# Mutating a minibinder against thioredoxin

Target, thioredoxin from Streptosporangiales: MSTAIATTDTFDELINGDLPVLVEFGAVWCGPCRMIEPVLEEMSVEYADRLRVAKIDVDEHPEIAMRYGALSVPTLILFKDGEQIRRTVGARPKRQLLKALEGGF

Starting binder, 79 residues: DSELERLFRIYMALMRRYGAVDGEDERQMRERYREIRGDPEALRIFLRFMGNMFEQMLRERRRRDRDDDEDDDDDRRHR

Co-folded model of the target and the binder:
């Protein structure tokens, strides 16, 4: 499965789904966000049976970003059953990202 | 407003000086600025994200350098 695009209208359903979901809060002008896109795509395929990956644009959906305190880009938040269970800020290599999410999926 | 415009220009200059943005990033940031410069609230939000992104990029560079230099955490040392 490829990375999904989240919006204000779809966000609550996404984070309350059957699998944990990793959401990237990003923006089109964010260079570091582009740097981690391949990592997120790799994870969305590699862990498709136990993790869903999504992106949300903070310029288009600032209220969602503010609701979850995602005030920098990129910010990655792992949700499970509608609750934030892991969080990391900034573009990190895959190894560091996986370490930050350890135990969450 | 002219104060927010000055802040935008300062951030762009700093990010360029520190190699934190490339030409595509700059075009996207300038286009976003142009879209919202008539809305001070939206501009403040944009500048906040932009500044926070820049600060995070600098912070990660410093953290990476510490990790590469072997973290001397606690001095629990190696008995």
């Amino acid at each position: 499965m490829s990375t999904a695009i989240a919006t204000t209208d779809t966000f609550d359903e996404l984070i309350n789904g059957d699998l944990p979901v990793l959401v990237e809060f990003g923006a089109v002008w964010c260079g570091p966000c582009r740097m981690i896109e391949p990592v997120l795509e790799e994870m969305s395929v590699e862990y498709a049976d136990r993790l869903r990956v999504a992106k949300i644009d903070v310029d288009e959906h600032p209220e969602i970003a503010m609701r979850y305190g995602a005030l920098s880009v990129p910010t990655l938040i792992l949700f499970k059953d509608g609750e934030q269970i892991r969080r990391t800020v900034g573009a990190r290599p895959k190894r560091q990202l996986l370490k930050a999410l350890e135990g969450g999926f | 407003d002219s104060e927010l415009e000055r802040l935008f220009r300062i951030y762009m200059a700093l990010m360029r000086r520190y190699g934190a943005v490339d030409g595509e990033d700059e075009r996207q940031m300038r286009e976003r600025y142009r879209e919202i410069r008539g809305d001070p609230e939206a501009l403040r939000i944009f500048l906040r994200f932009m500044g926070n992104m820049f600060e995070q990029m600098l912070r990660e560079r410093r953290r990476r350098d510490r990790d590469d230099d072997e973290d001397d955490d606690d001095d629990r040392r190696h008995r």

The site surrounds target W29, beside the redox-active cysteine motif. It includes the target's P32 and R34, an acidic stretch around D59, helix residues P62 to M66, loop residues A70 to V73, and V89. The binder meets it mainly with helices 2 and 3.

All structures and binding outcomes here are computed, and none is measured. Each variant mutates the parent, the best binder so far.

## M29L, N52S, M53L, R63D

Problem: Is the binder improved by M29L, N52S, M53L and R63D?

Solution: It appears not; predicted binding worsens greatly, with no reliable pose. Both parent methionines touch target W29, and N52 hydrogen-bonds to the target's L71 backbone, which serine may not reach. R63D removes a like charge near target R92, but any benefit is hidden.

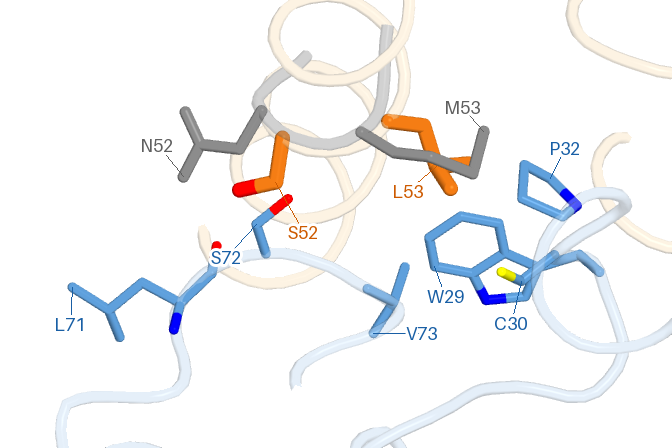
M53L and N52S overlaid on the parent's pose near target W29, P32 and L71, with old side chains gray, new ones orange and target residues blue. The close-ups each come from a single predicted structure, whose polar contacts are dashed; only those that persist from model to model count as bonds in the text.

## I45V, Q56F

Problem: True or false: I45V with Q56F is predicted to cost binding.

Solution: True, and heavily; the pose becomes uncertain. Parent I45 rests on target M66, while Q56 hydrogen-bonds to the target's V89 backbone. A phenyl ring cannot make that bond, a plausible cause.

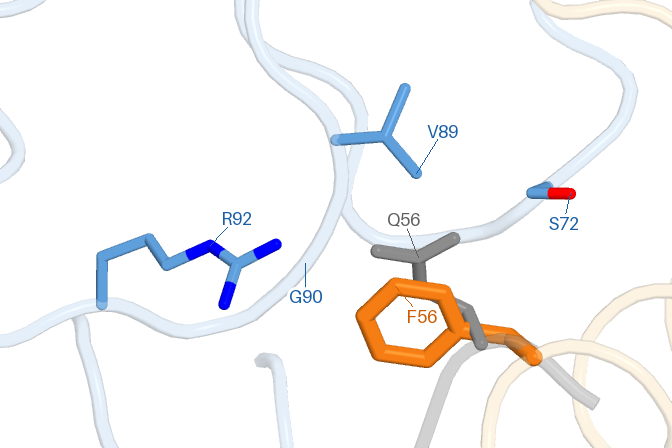
Q56F near target S72, V89 and G90.

## Q28D, F49Y

Problem: Q28D with F49Y would impair recognition of the target. True?

Solution: True, predicted recognition suffers severely, and no dependable pose emerges. Parent Q28 lies against target W29, and F49 nestles among target W29, V58, L71 and V73. An added charge or hydroxyl may suit these greasy surroundings poorly.

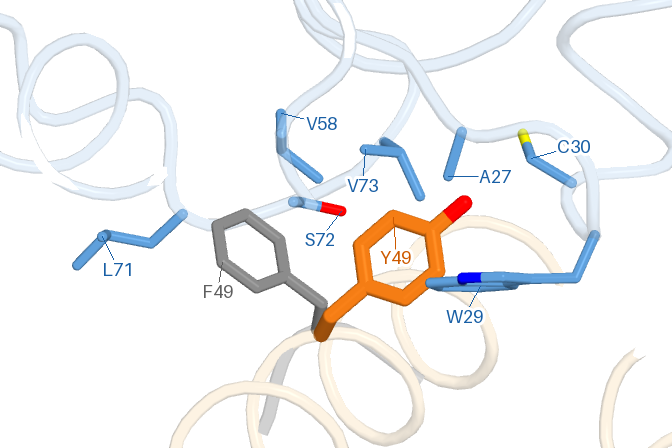
F49Y overlaid on the parent's pose near target W29, V58 and V73.

## E24Q, Q56R

Problem: Is the E24Q, Q56R variant a stronger binder than the parent?

Solution: No, it is predicted to be far weaker, without a settled pose. Parent E24 only grazes target R34, though neutralizing it may weaken their attraction. Arginine could be too long to reproduce Q56's bond to target V89.

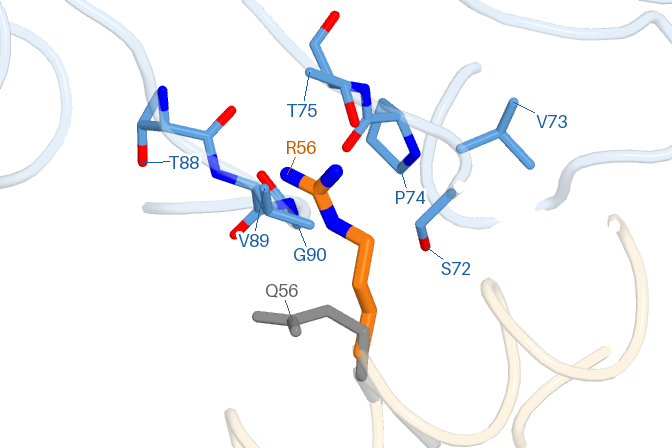
Q56R overlaid on the parent's pose near target S72, V73 and V89.

## R48E, Q56M, M57Y, R63K

Problem: Would R48E, Q56M, M57Y and R63K be expected to raise or lower binding?

Solution: Lower it, most likely, and the pose is unreliable. Methionine cannot replace Q56's hydrogen bond, and tyrosine adds bulk where M57 meets target P32. R48E reverses a charge beside target L71, while R63K keeps one near target R92. Their effects cannot be separated.

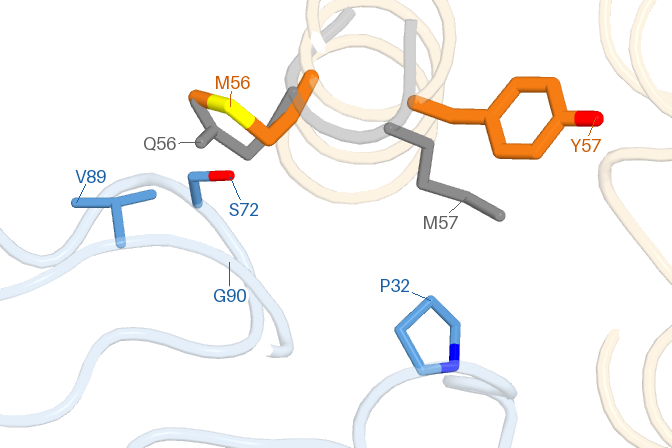
Q56M and M57Y near target P32, S72 and V89.

## E24Y, Q28L

Problem: With E24Y and Q28L, would the binder hold the target more firmly?

Solution: No, much less firmly in the prediction, with no clear pose. Leucine seems a reasonable replacement for Q28 against target W29, so suspicion falls tentatively on trading the acid near target R34 for a bulky ring.

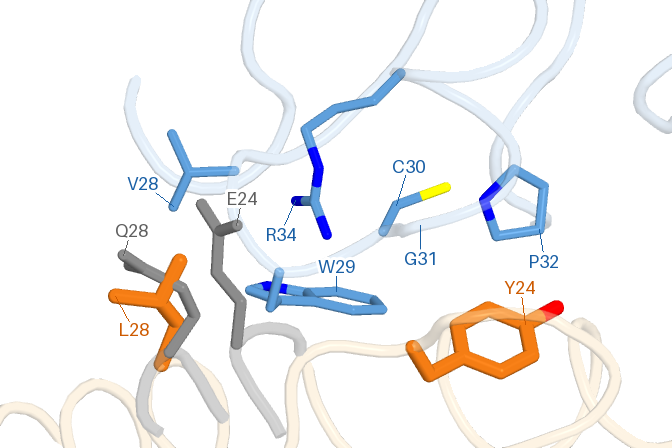
Q28L and E24Y near target V28, W29 and R34.

## D25P, E60R

Problem: Is the binder improved by D25P and E60R?

Solution: It appears not; predicted binding falls steeply and the pose is unresolved. Proline removes D25's salt bridge with target R34 and may distort helix 2. Binder E60 skirts target R92, which could repel an arginine.

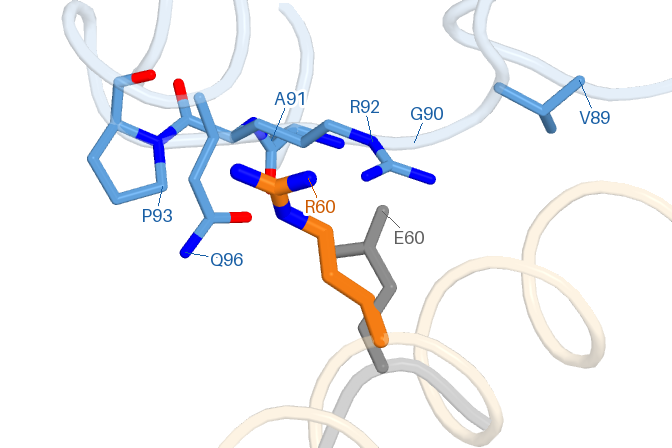
E60R overlaid on the parent's pose near target V89, G90 and R92.

## D25N, F46Q, F49M, M50L

Problem: True or false: D25N, F46Q, F49M and M50L would cost binding.

Solution: True, a large loss is predicted, with no trustworthy pose. Asparagine lacks the charge that pairs D25 with target R34. The other mutations all alter side chains touching target W29, so both charge and packing may suffer.

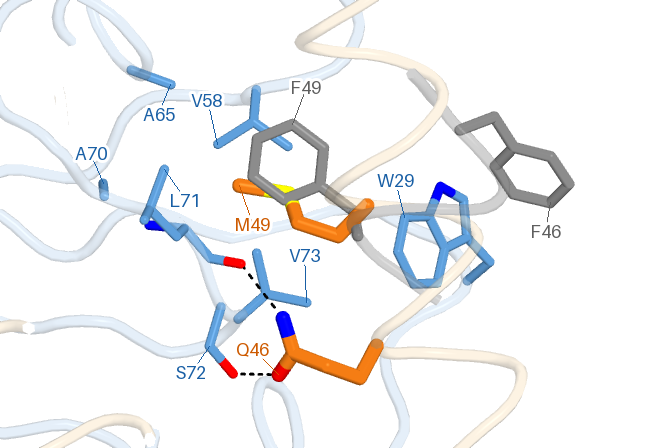
F49M and F46Q near target W29, V58 and L71.

## Q28I, I45V

Problem: Q28I with I45V would impair recognition of the target. True?

Solution: Not true; predicted recognition improves, and this variant becomes the parent. Where glutamine touches target W29, isoleucine covers both V28 and W29, plausibly a better hydrophobic match. Position 45 moves from target M66 to P62, and binder F49 exchanges target A70 for A65. Since I45V is tolerated here, Q56F looks the likelier cause of their earlier joint loss.

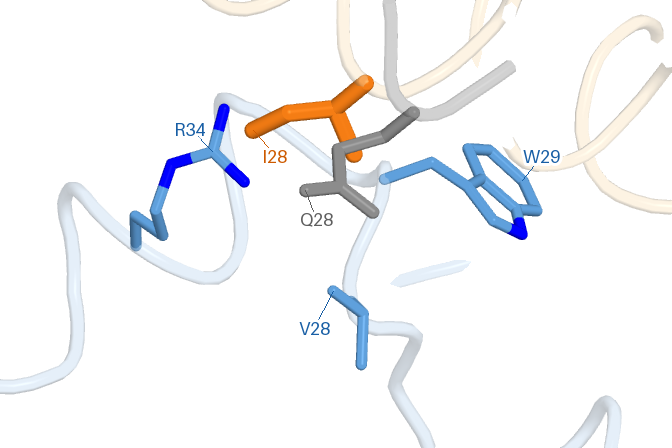
Q28I near target V28, W29 and R34.

## N52Q, M53I, E60D, R64Y

Problem: Is the N52Q, M53I, E60D, R64Y variant stronger than the parent?

Solution: No, far weaker by prediction, and its placement is uncertain. Lengthening N52 may spoil its bond to target L71, and shortening binder E60 may break its salt bridge with target R92. Branched isoleucine may fit poorly where M53 spans target W29 and P32. Parent R64 has no stable contact.

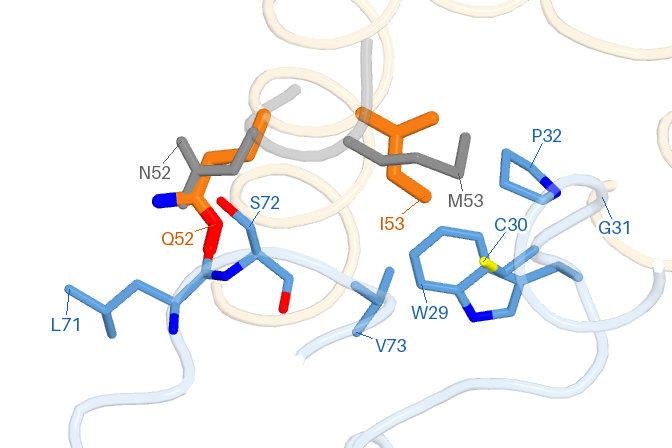
M53I and N52Q near target W29, P32 and L71.

## R32F, R63H

Problem: Would R32F with R63H be expected to raise or lower binding?

Solution: Lower it sharply, most likely; no convincing pose remains. Parent R32 leans on target W29 and forms a salt bridge with target D59, which phenylalanine cannot do. R63 makes no lasting contact here, making R32F the likelier cause.

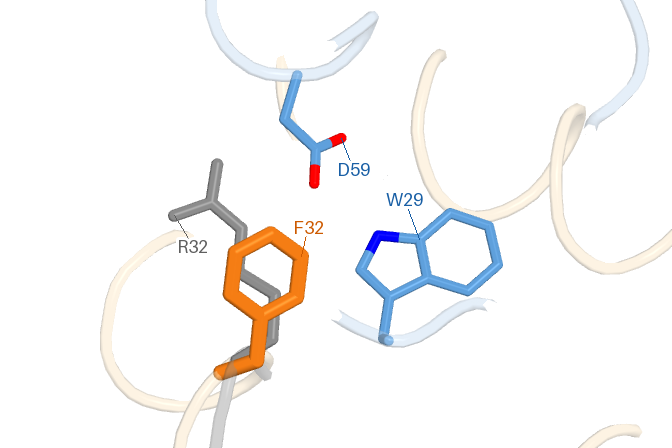
R32F overlaid on the parent's pose near target W29 and D59.

## F49I, M53F

Problem: With F49I and M53F, would the binder hold the target more firmly?

Solution: Yes, much more firmly in the prediction, making this the new parent. I49 keeps target W29, V58 and L71, trading A65 and S72 for V73. F53 takes over methionine's contacts with target W29, C30, P32 and V73.

The pose shifts: binder R32, F46 and M50 leave target W29, D25 settles against it, and R32 gains salt bridges with target D57 and E60. Moving the ring one helical turn may seat the binder better, but neither mutation is tested alone.

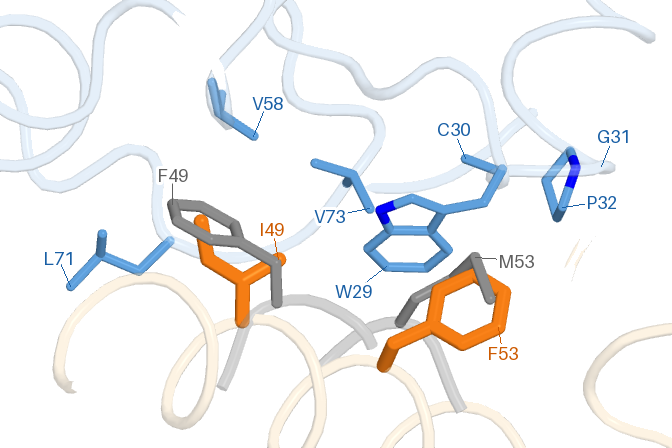
F49I and M53F near target W29, P32, V58 and V73.

## D25E, Y33Q

Problem: Is the binder improved by D25E and Y33Q?

Solution: It appears not; predicted binding drops greatly, leaving no reliable pose. Parent D25 touches target W29 while pairing with target R34, and glutamate may be too long to do both. Y33 has no persistent target contact, though it could support the fold.

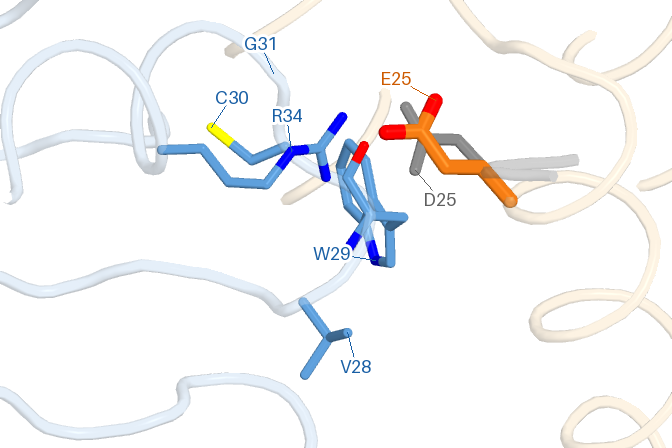
D25E overlaid on the parent's pose near target W29 and R34.

## D25E, E41F

Problem: True or false: D25E with E41F would cost binding.

Solution: True, the predicted loss is large and the pose doubtful. Parent E41 does not consistently touch the target. A second loss involving D25E suggests that length matters beside target W29 and R34, even with charge preserved.

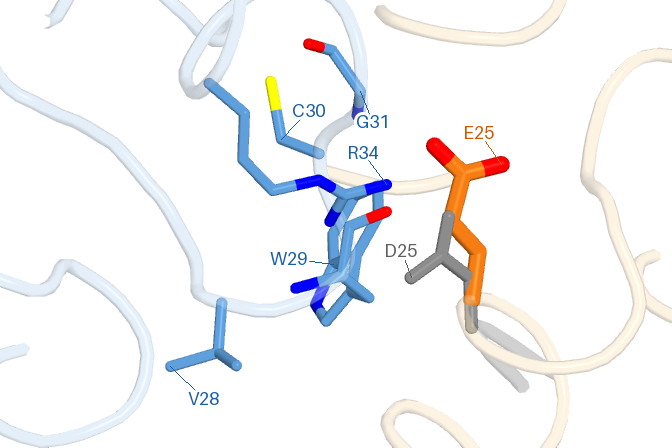
D25E overlaid on the parent's pose beside target V28, W29 and R34.

## I28L, D39N, E41F, D71N

Problem: I28L, D39N, E41F and D71N would impair recognition. True?

Solution: Not true; predicted recognition improves, and all four carry forward. L28 keeps target V28 and W29, while F41 newly reaches target P62, E63 and M66. Neither asparagine gains a stable contact, and binder F53 loses target V73. The added ring plausibly helps, though it is not isolated. Its presence here points further to D25E in the previous loss.

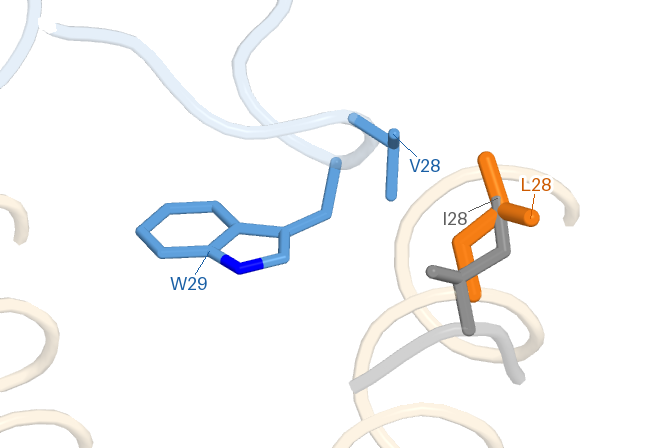
I28L near target V28 and W29.

## D25V, Q56M

Problem: Is the D25V, Q56M variant stronger than the parent?

Solution: No, it is predicted to be far weaker, with an undetermined pose. Q56 now only brushes target S72, V89 and G90, so losing D25's salt bridge with target R34 is the more plausible cause.

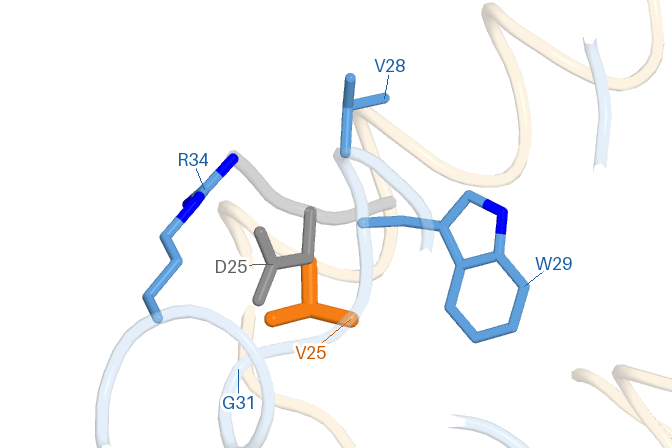
D25V near target W29 and R34.

## Y11N, F46M, I49T, F53H

Problem: Would Y11N, F46M, I49T and F53H be expected to raise or lower binding?

Solution: Lower it greatly, most likely, with no credible pose. Parent F46, I49 and F53 all touch target W29; losing one ring and making the other two positions polar probably weakens that cluster. Y11, in helix 1, has no regular target contact.

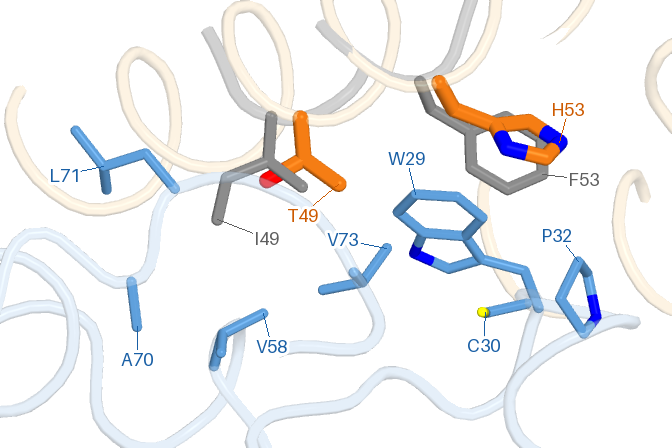
I49T and F53H overlaid on the parent's pose near target W29, P32 and V58.

## L28D, F46W, R48K, Q56M

Problem: With L28D, F46W, R48K and Q56M, would the binder hold more firmly?

Solution: No, much less firmly in the prediction. D28 gives up leucine's contacts with target V28 and W29. W46 leaves target W29 and hydrogen-bonds to target D59, while binder R32 loses its salt bridges with target D57 and D59. K48 keeps target L71, M56 remains marginal, and F53 gains target C30. The lost packing and charge pairs apparently outweigh the gains.

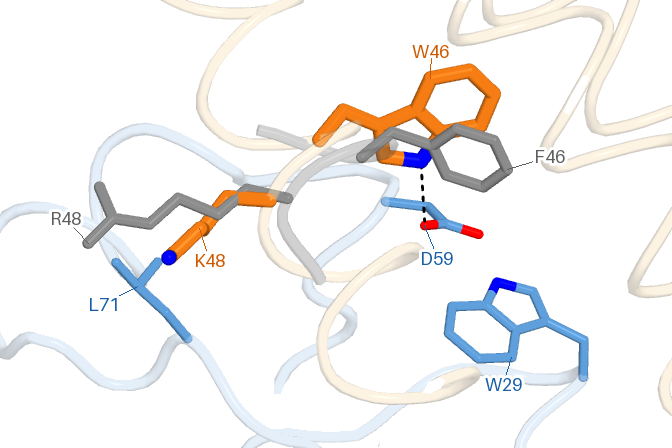
F46W and R48K near target W29, D59 and L71.

## The resulting binder

The best design carries Q28L, D39N, E41F, I45V, F49I, M53F and D71N. It is predicted to bind far better than the start, with a confidently modelled interface.

Final sequence: DSELERLFRIYMALMRRYGAVDGEDERLMRERYREIRGNPFALRVFLRIMGNFFEQMLRERRRRDRDDDENDDDDRRHR

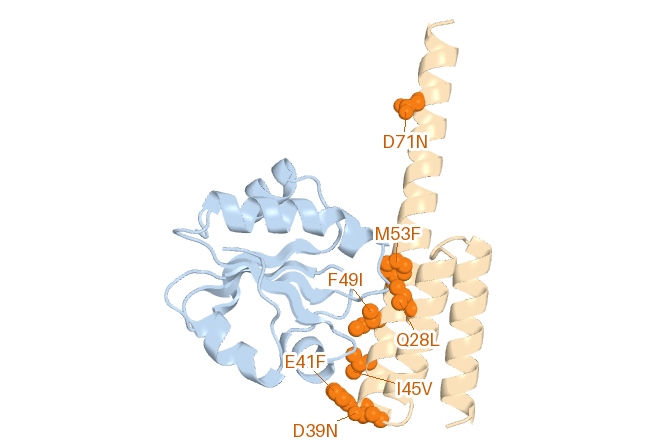
The whole final complex, with target pale blue, binder pale orange and side chains differing from the start as orange spheres.

## What this target wants

The predictions favor surrounding target W29 with hydrophobic binder side chains: leucine or isoleucine at 28, M29, F46, and I49 paired with F53. Binder F41 and V45 extend this surface onto the helix around target P62, and R48 rests on target L71.

They also favor precise polar partners: binder D25 for target R34, R32 for target D57, D59 and E60, and N52 for the target's L71 backbone.

Changes to avoid are replacing those partners, even conservatively, an acid at 28, and polar groups at 49 or 53. Every variant replacing Q56 also fares worse, although its final contacts do not explain why. Because the mutations come in groups, these preferences remain inferences.